User: The target is desulfoferrodoxin: MKEVKFYYCQDGDKLVYMLNEGTGKMSCCGEPMSLLHPGTIDTMEDKHIPQISREAGMVHVVIGKEKHPMTEERYIAFIAAVQGDRVQFVHLHPGDEPKASFHAEEGPVQVYGFCNLHGLWRTEA

The starting nanobody is: QVQLVESGGGLVQAEGSLRLSCLVSGDVSVPYLLGWYRQAPGKQREFVARIQTLRGIKYADSVRGRFTISKDNSKKTLYLQMGSLQPEDTAVYYCRLVSGGDYWGQGTQVTVSS

Computed backbone of the complex, before any changes:
Amino acid sequence: MKEVKFYYCQDGDKLVYMLNEGTGKMSCCGEPMSLLHPGTIDTMEDKHIPQISREAGMVHVVIGKEKHPMTEERYIAFIAAVQGDRVQFVHLHPGDEPKASFHAEEGPVQVYGFCNLHGLWRTEA
Amino acid sequence: QVQLVESGGGLVQAEGSLRLSCLVSGDVSVPYLLGWYRQAPGKQREFVARIQTLRGIKYADSVRGRFTISKDNSKKTLYLQMGSLQPEDTAVYYCRLVSGGDYWGQGTQVTVSS
Repeated sequence: MKEVKFYYCQDGDKLVYMLNEGTGKMSCCGEPMSLLHPGTIDTMEDKHIPQISREAGMVHVVIGKEKHPMTEERYIAFIAAVQGDRVQFVHLHPGDEPKASFHAEEGPVQVYGFCNLHGLWRTEA
Repeated sequence: QVQLVESGGGLVQAEGSLRLSCLVSGDVSVPYLLGWYRQAPGKQREFVARIQTLRGIKYADSVRGRFTISKDNSKKTLYLQMGSLQPEDTAVYYCRLVSGGDYWGQGTQVTVSS
């Protein structure tokens, strides 16, 4: 598996990570779910692209070149790190810091952040 | 291009009702926020109601219990049902969409006479 896919249903307010695509459409509330396309360049506020630093066996992530707000109305709901067969998630809530740390081996790591107002964002480290 | 067009505003007597509509047109991706805001003369624009990803439906305290936000995906329309209207509800009402960008309509006037 080379790519992690996230789907969203607004009516049900459901956000899912797809383990296996299969065939057919995945539906929620009588409508097909929307595949989220991660942004990789932030032309708005510089608050969405994950910023990654490494130390031995770890990656440390802060969301945004400028630190993203973590309010009741706007926050980073999760950060995910994907490397090979490993997918790791950290759920965040209003009031938390917009950051997470993950175990990682040498080599590329894909990191996702999700803003409940501006959607899914990704970078590679 | 995304466009938002509000309608349904007008003059109504206190305790009356109005239903505002906001037609969303254009190439809209995932709508993370759909909302209503209002601006009374001489005041800053204020929040009224919204439907938002992972936060559900929220109302401003001043309208809770009197206003209902809803949407119809097949008609690409956001609604605000306003009941028990009072003169202080007089304002221009704006529709908002956040979906890749932050979009606002041009507003519809609501005037509540006593």

All structures and binding outcomes here are computed predictions, not experimental measurements. What does changing the binder's L to F at position 54 do?

Reply: The design ranks better and becomes the reference. This CDR2 residue keeps its backbone hydrogen bond to target D13 and its packing against F114, while trading contact with target N116 for L15 and A77. The larger ring probably covers this hydrophobic patch more fully.

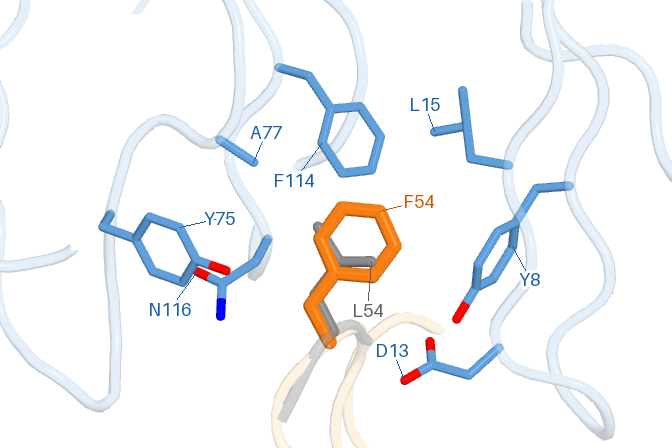
L to F at position 54, with the old side chain gray, the new one orange and target residues, including L15, A77 and F114, blue. Here and below, any dashes link polar atoms that lie close in one sampled model; the discussion ignores those that don't recur across predictions.

User: What about Y to I at position 32 with Q to S at position 52?

Reply: This pair ranks far worse than the reference. Binder Y32, in CDR1, lies against target F114, L117, H118 and G119, while Q52, in CDR2, hydrogen-bonds to the backbone of target E73. The variant has no reliable predicted placement, so its contacts are unknown and neither change can be singled out.

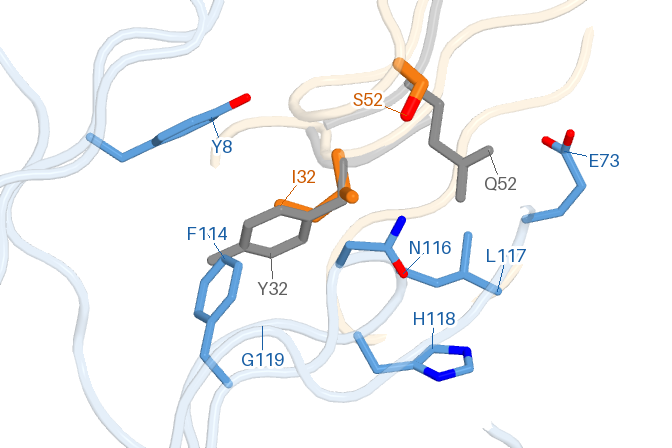
Y to I at position 32 and Q to S at position 52, overlaid on the reference pose near target E73, F114 and L117.

User: And Y to S at position 32 alone?

Reply: It is expected to be a much weaker binder. Its binding position is uncertain, but serine is presumably too small to replace the ring's broad contact with the target.

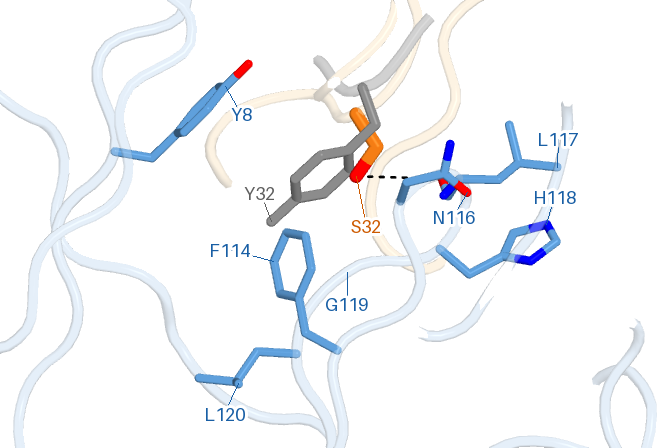
Y to S at position 32, near target F114, L117 and H118.

User: How does P to I at position 31 fare with R to S at position 55?

Reply: The design ranks better, and both changes join F54 in the reference. In CDR1, I31 rests against target Q10, which proline only grazes. In CDR2, S55 gives up arginine's packing and salt bridge with target E72, keeps the hydrogen bond to its backbone and adds one to target N116. Binder K58 moves its salt bridge from target E73 to E72, and binder Q52 gains packing against E73. Either change could account for the improvement.

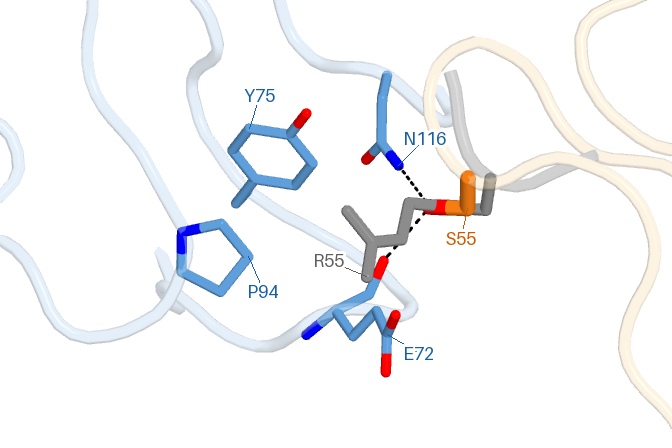
R to S at position 55, near target E72 and N116.

User: What happens with V to I at position 30 and T to I at position 53?

Reply: The ranking is about the same, so the reference stays. In CDR1, I30 adds target S34 to valine's contacts with Y8 and L36. In CDR2, I53 still touches target Y8, F114 and N116, but loses the hydrogen bonds to Y8 and N116. Binder K71 also loses its salt bridge with target D11. Added packing may offset lost polar contacts.

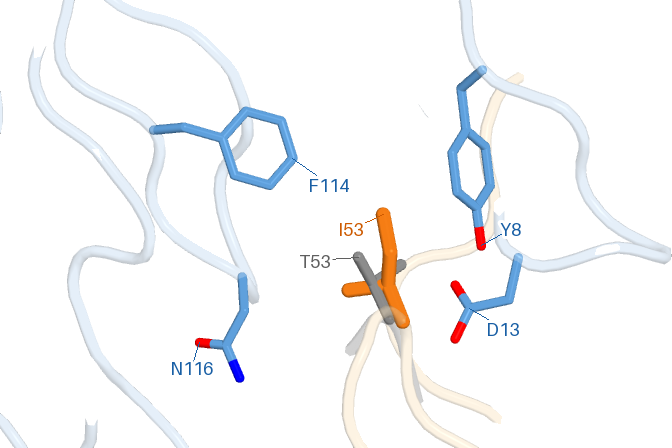
T to I at position 53, near target Y8, F114 and N116.

User: What about V to M at position 30 with F to I at position 54?

Reply: These changes are expected to reduce affinity sharply. Binder M30 touches target Y8 and L36 as valine does, but I54 no longer reaches target L15. Binder Y32 loses target F114, and binder T53 loses its hydrogen bonds. Removing the ring is a plausible cause, though methionine may contribute.

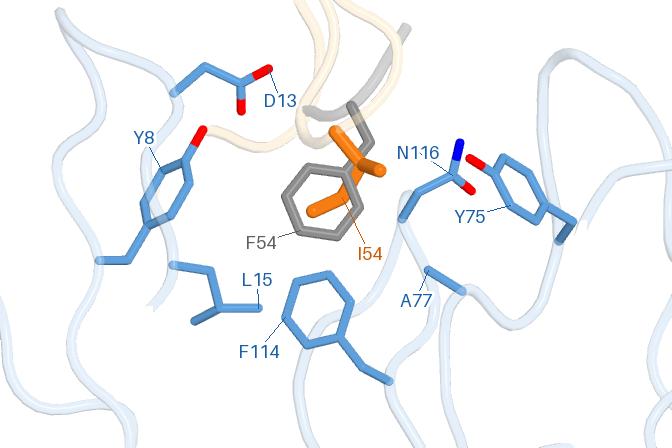
F to I at position 54, near target L15, A77 and F114.

User: And Y to Q at position 32 with S to K at position 55?

Reply: It ranks far worse. No dependable complex emerges to show why. Glutamine removes the ring lying against target F114 and L117, while lysine puts a long, charged chain where serine bonds to target E72 and N116. Either could be harmful.

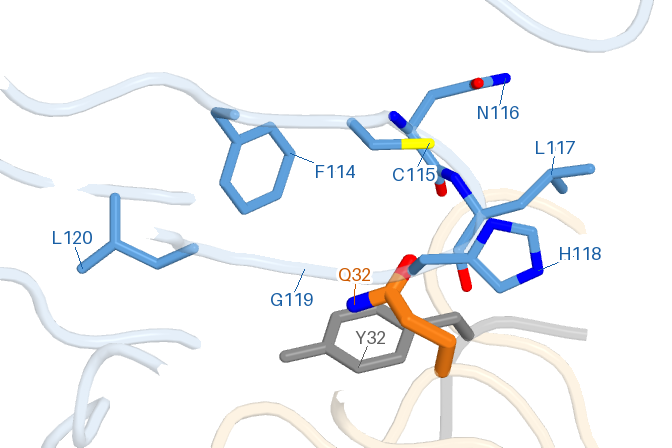
Y to Q at position 32, near target F114, L117 and H118.

User: How about I to H at position 31 with Q to L at position 52?

Reply: Much weaker binding is expected. Histidine is more polar than the isoleucine beside target Q10, and leucine cannot make glutamine's hydrogen bond to the target E73 backbone. These are only possible causes, since the variant cannot be placed reliably.

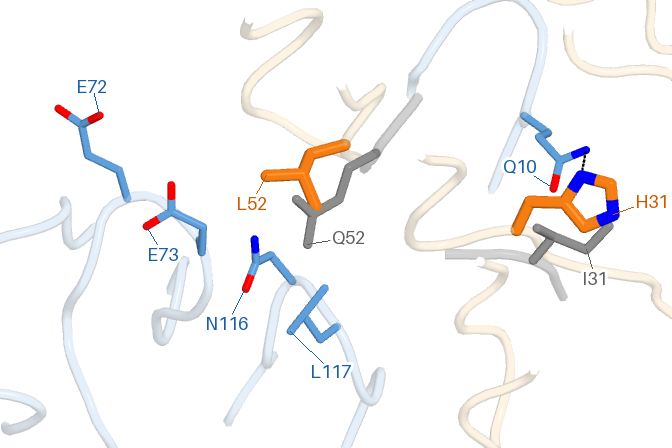
I to H at position 31 and Q to L at position 52, near target Q10 and E73.

User: What do L to I at position 33 and Q to K at position 52 do?

Reply: Together they rank far worse. In the reference, CDR1 residue L33 touches target L117, and binder Q52 meets target E73. Lysine might seem to suit that glutamate, but glutamine's hydrogen bond goes to its backbone, so geometry may matter more than charge. The pose is uncertain, and isoleucine's different branching could also be responsible.

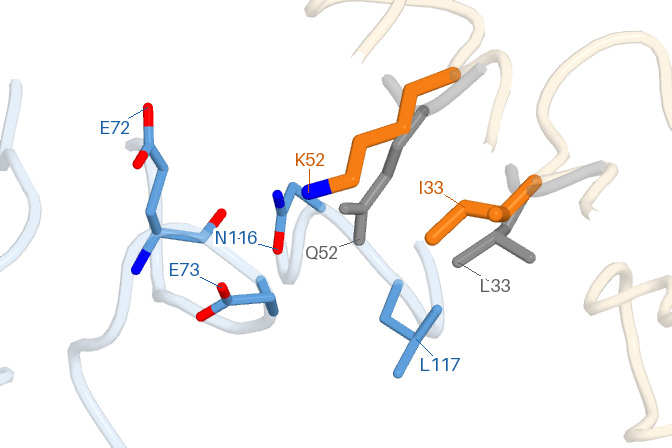
L to I at position 33 and Q to K at position 52, overlaid on the reference pose near target E73 and L117.

User: What about Y to F at position 32?

Reply: Predicted affinity is essentially unchanged, and the reference keeps tyrosine. Phenylalanine covers the same target residues, F114, L117, H118 and G119, suggesting that the ring matters and the hydroxyl adds little.

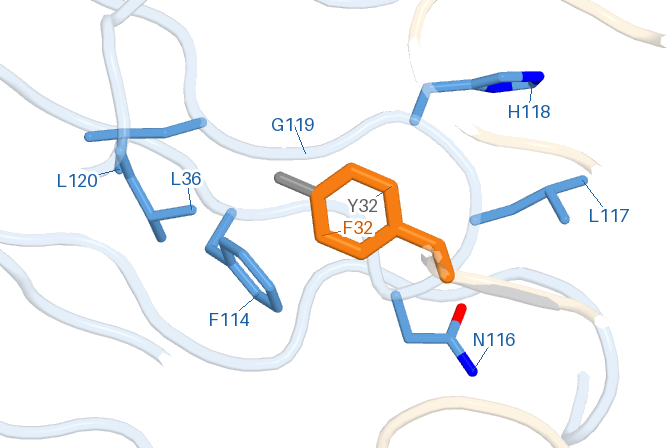
Y to F at position 32, near target F114, L117, H118 and G119.

User: And Y to I at position 32 by itself?

Reply: This design ranks far worse. Of tyrosine's target partners, isoleucine retains only L117, and CDR2 contacts rearrange too. Hydrophobicity apparently cannot substitute for the ring's reach and flat shape.

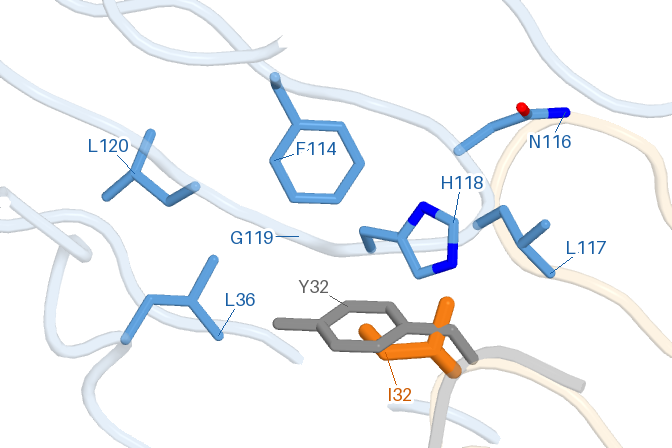
Y to I at position 32, near target F114, L117 and H118.

User: What does Y to S at position 32 do in the current reference?

Reply: Again, it is expected to reduce affinity greatly. Serine touches target L117 and hydrogen-bonds to its backbone, but loses F114, H118 and G119. The new bond seems a poor exchange for that packing.

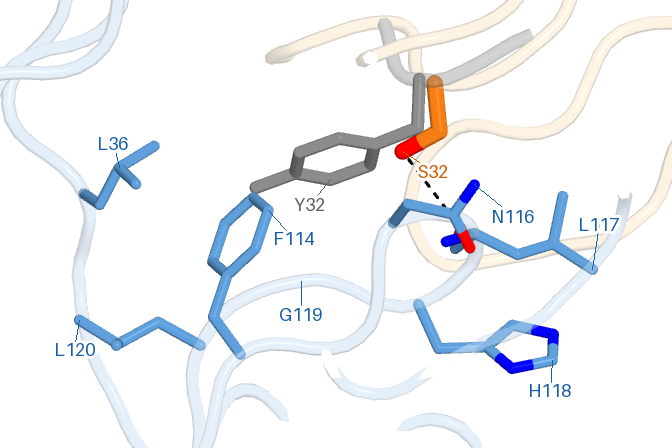
Y to S at position 32, near target F114, L117 and G119.

User: How does L to N at position 34 fare?

Reply: It ranks far worse. This CDR1 leucine only brushes target Q10, and the variant has no trustworthy pose, so contacts do not explain the result. The position usually faces a nanobody's core, where a polar side chain could unsettle the loop's support.

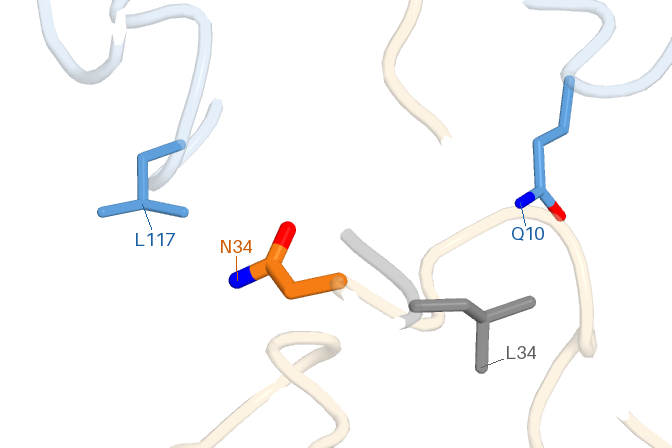
L to N at position 34, overlaid on the reference pose with target Q10 and L117.

User: What about F to Y at position 54 with S to A at position 55?

Reply: The design is expected to be a weaker binder. Binder Y54 keeps phenylalanine's contacts and adds target Y75, but A55 loses serine's hydrogen bonds to target E72 and N116. The cost could come from those lost bonds or from bringing a hydroxyl into a hydrophobic patch.

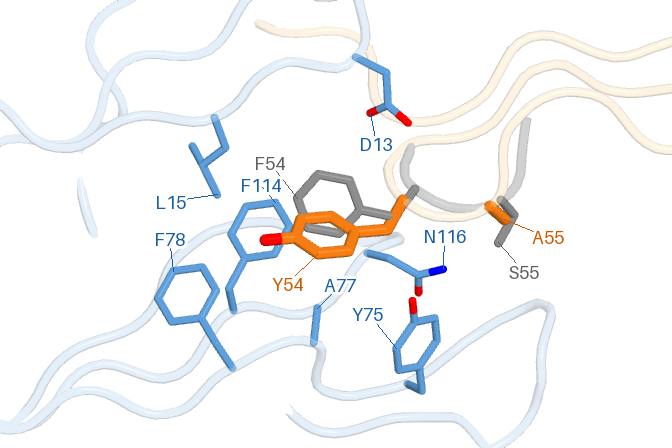
F to Y at position 54 and S to A at position 55, near target L15, Y75 and N116.

User: And F to L at position 54 with S to R at position 55?

Reply: Restoring these starting residues ranks worse. Binder R55 regains its salt bridge with target E72, but lacks serine's bond to target N116, and binder L54 loses target L15 and A77. This fits the earlier benefit of phenylalanine, without isolating the effect of position 55.

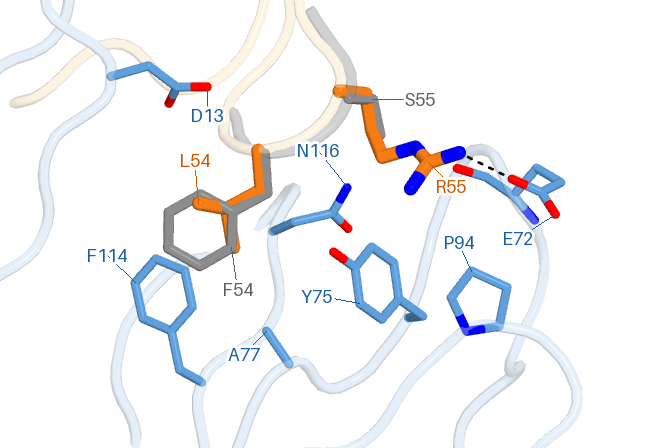
F to L at position 54 and S to R at position 55, near target E72, A77 and F114.

User: What happens with I to Y at position 31?

Reply: A large drop in affinity is expected. Both side chains lie against target Q10, and the binder even gains contacts, from S29 to target S34 and from K58 to target E73. The contacts leave this result unexplained.

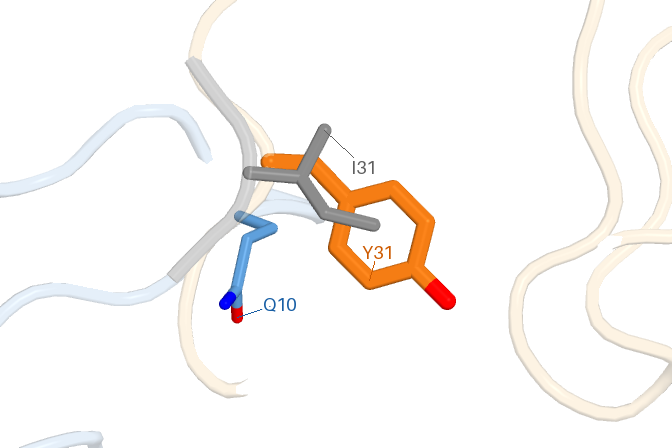
I to Y at position 31, beside target Q10.

User: How about Y to A at position 32 with K to N at position 58?

Reply: The pair ranks far worse. Alanine keeps only target L117 among the ring's partners, and N58, in CDR2, loses lysine's salt bridge with target E72. Binder V30 and T53 also lose contacts, while binder R96 gains a salt bridge with target E73. Losing the ring probably matters, given the other designs, but each change's share is unknown.

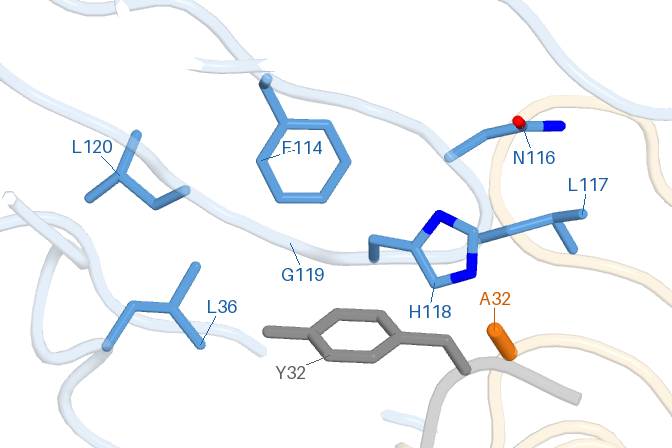
Y to A at position 32, near target F114, L117 and H118.

User: And Y to L at position 32?

Reply: It ranks worse. Leucine holds on to target L117 and H118 but misses F114 and G119. That partial coverage may explain why it costs less than isoleucine or serine, yet falls short of an aromatic ring.

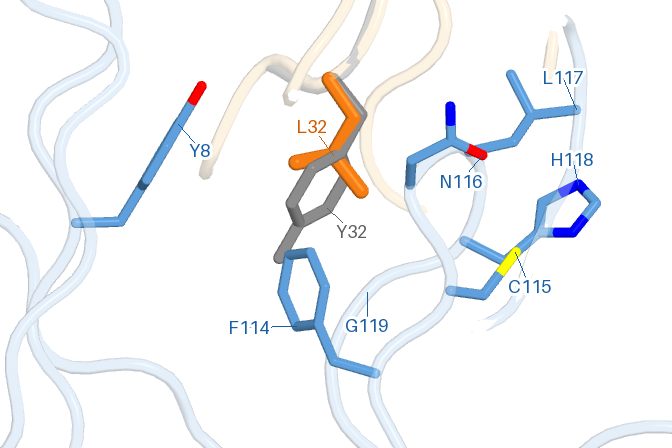
Y to L at position 32, near target F114, L117 and H118.

User: What does G to E at position 56 do?

Reply: The change is expected to reduce affinity. This CDR2 glycine scarcely meets target D13, and glutamate finds no lasting partner. Nearby, binder T53 loses its hydrogen bond to target Y8 and its packing against F114 and N116, although the loop gains other hydrogen bonds. Replacing flexible glycine may reshape the loop, and a negative charge may sit poorly near target D13.

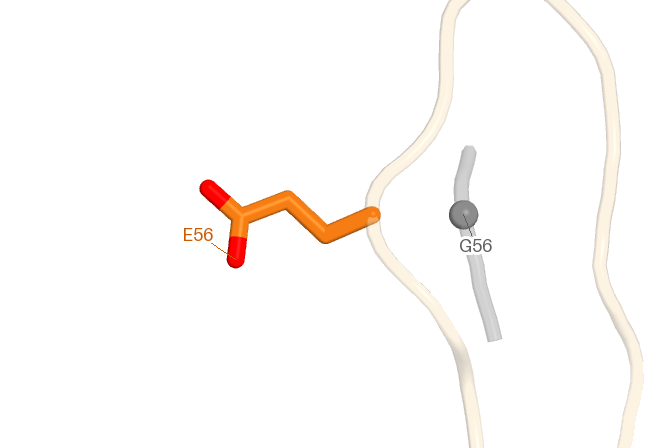
G to E at position 56, with no target residue close enough to be drawn.

User: Which design is best overall?

Reply: It is the reference carrying P to I at position 31, L to F at position 54 and R to S at position 55. It ranks far better than the start, with moderate confidence in its predicted interface.

Its sequence is: QVQLVESGGGLVQAEGSLRLSCLVSGDVSVIYLLGWYRQAPGKQREFVARIQTFSGIKYADSVRGRFTISKDNSKKTLYLQMGSLQPEDTAVYYCRLVSGGDYWGQGTQVTVSS

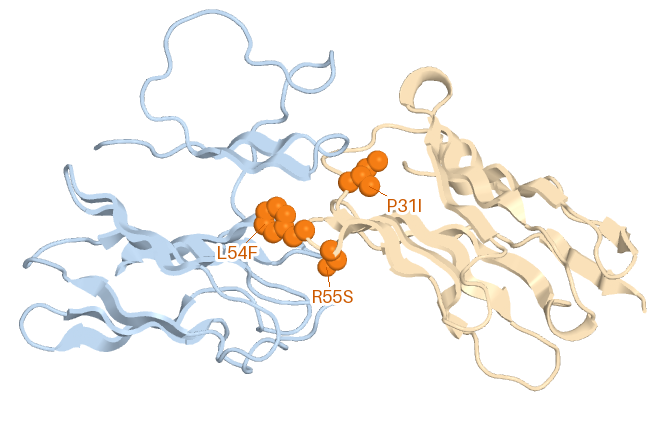
The final complex, with the target pale blue, the binder pale orange and side chains that differ from the start as orange spheres.

User: What does this target want from a binder?

Reply: The predictions favor aromatic rings at binder positions 32 and 54: tyrosine or phenylalanine at 32 against target F114 and L117 to G119, and phenylalanine at 54 against target L15, A77 and F114. They also favor binder I31 and S55 as a pair.

Around these, the favored design keeps binder Q52, T53 and S55 for hydrogen bonds, and R50, K58 and K71 opposite the target's acidic E73, E72 and D11, though their individual contributions are not isolated. The predictions argue against non-aromatic residues at binder position 32, tyrosine at 31, asparagine in place of L34 and glutamate in place of G56.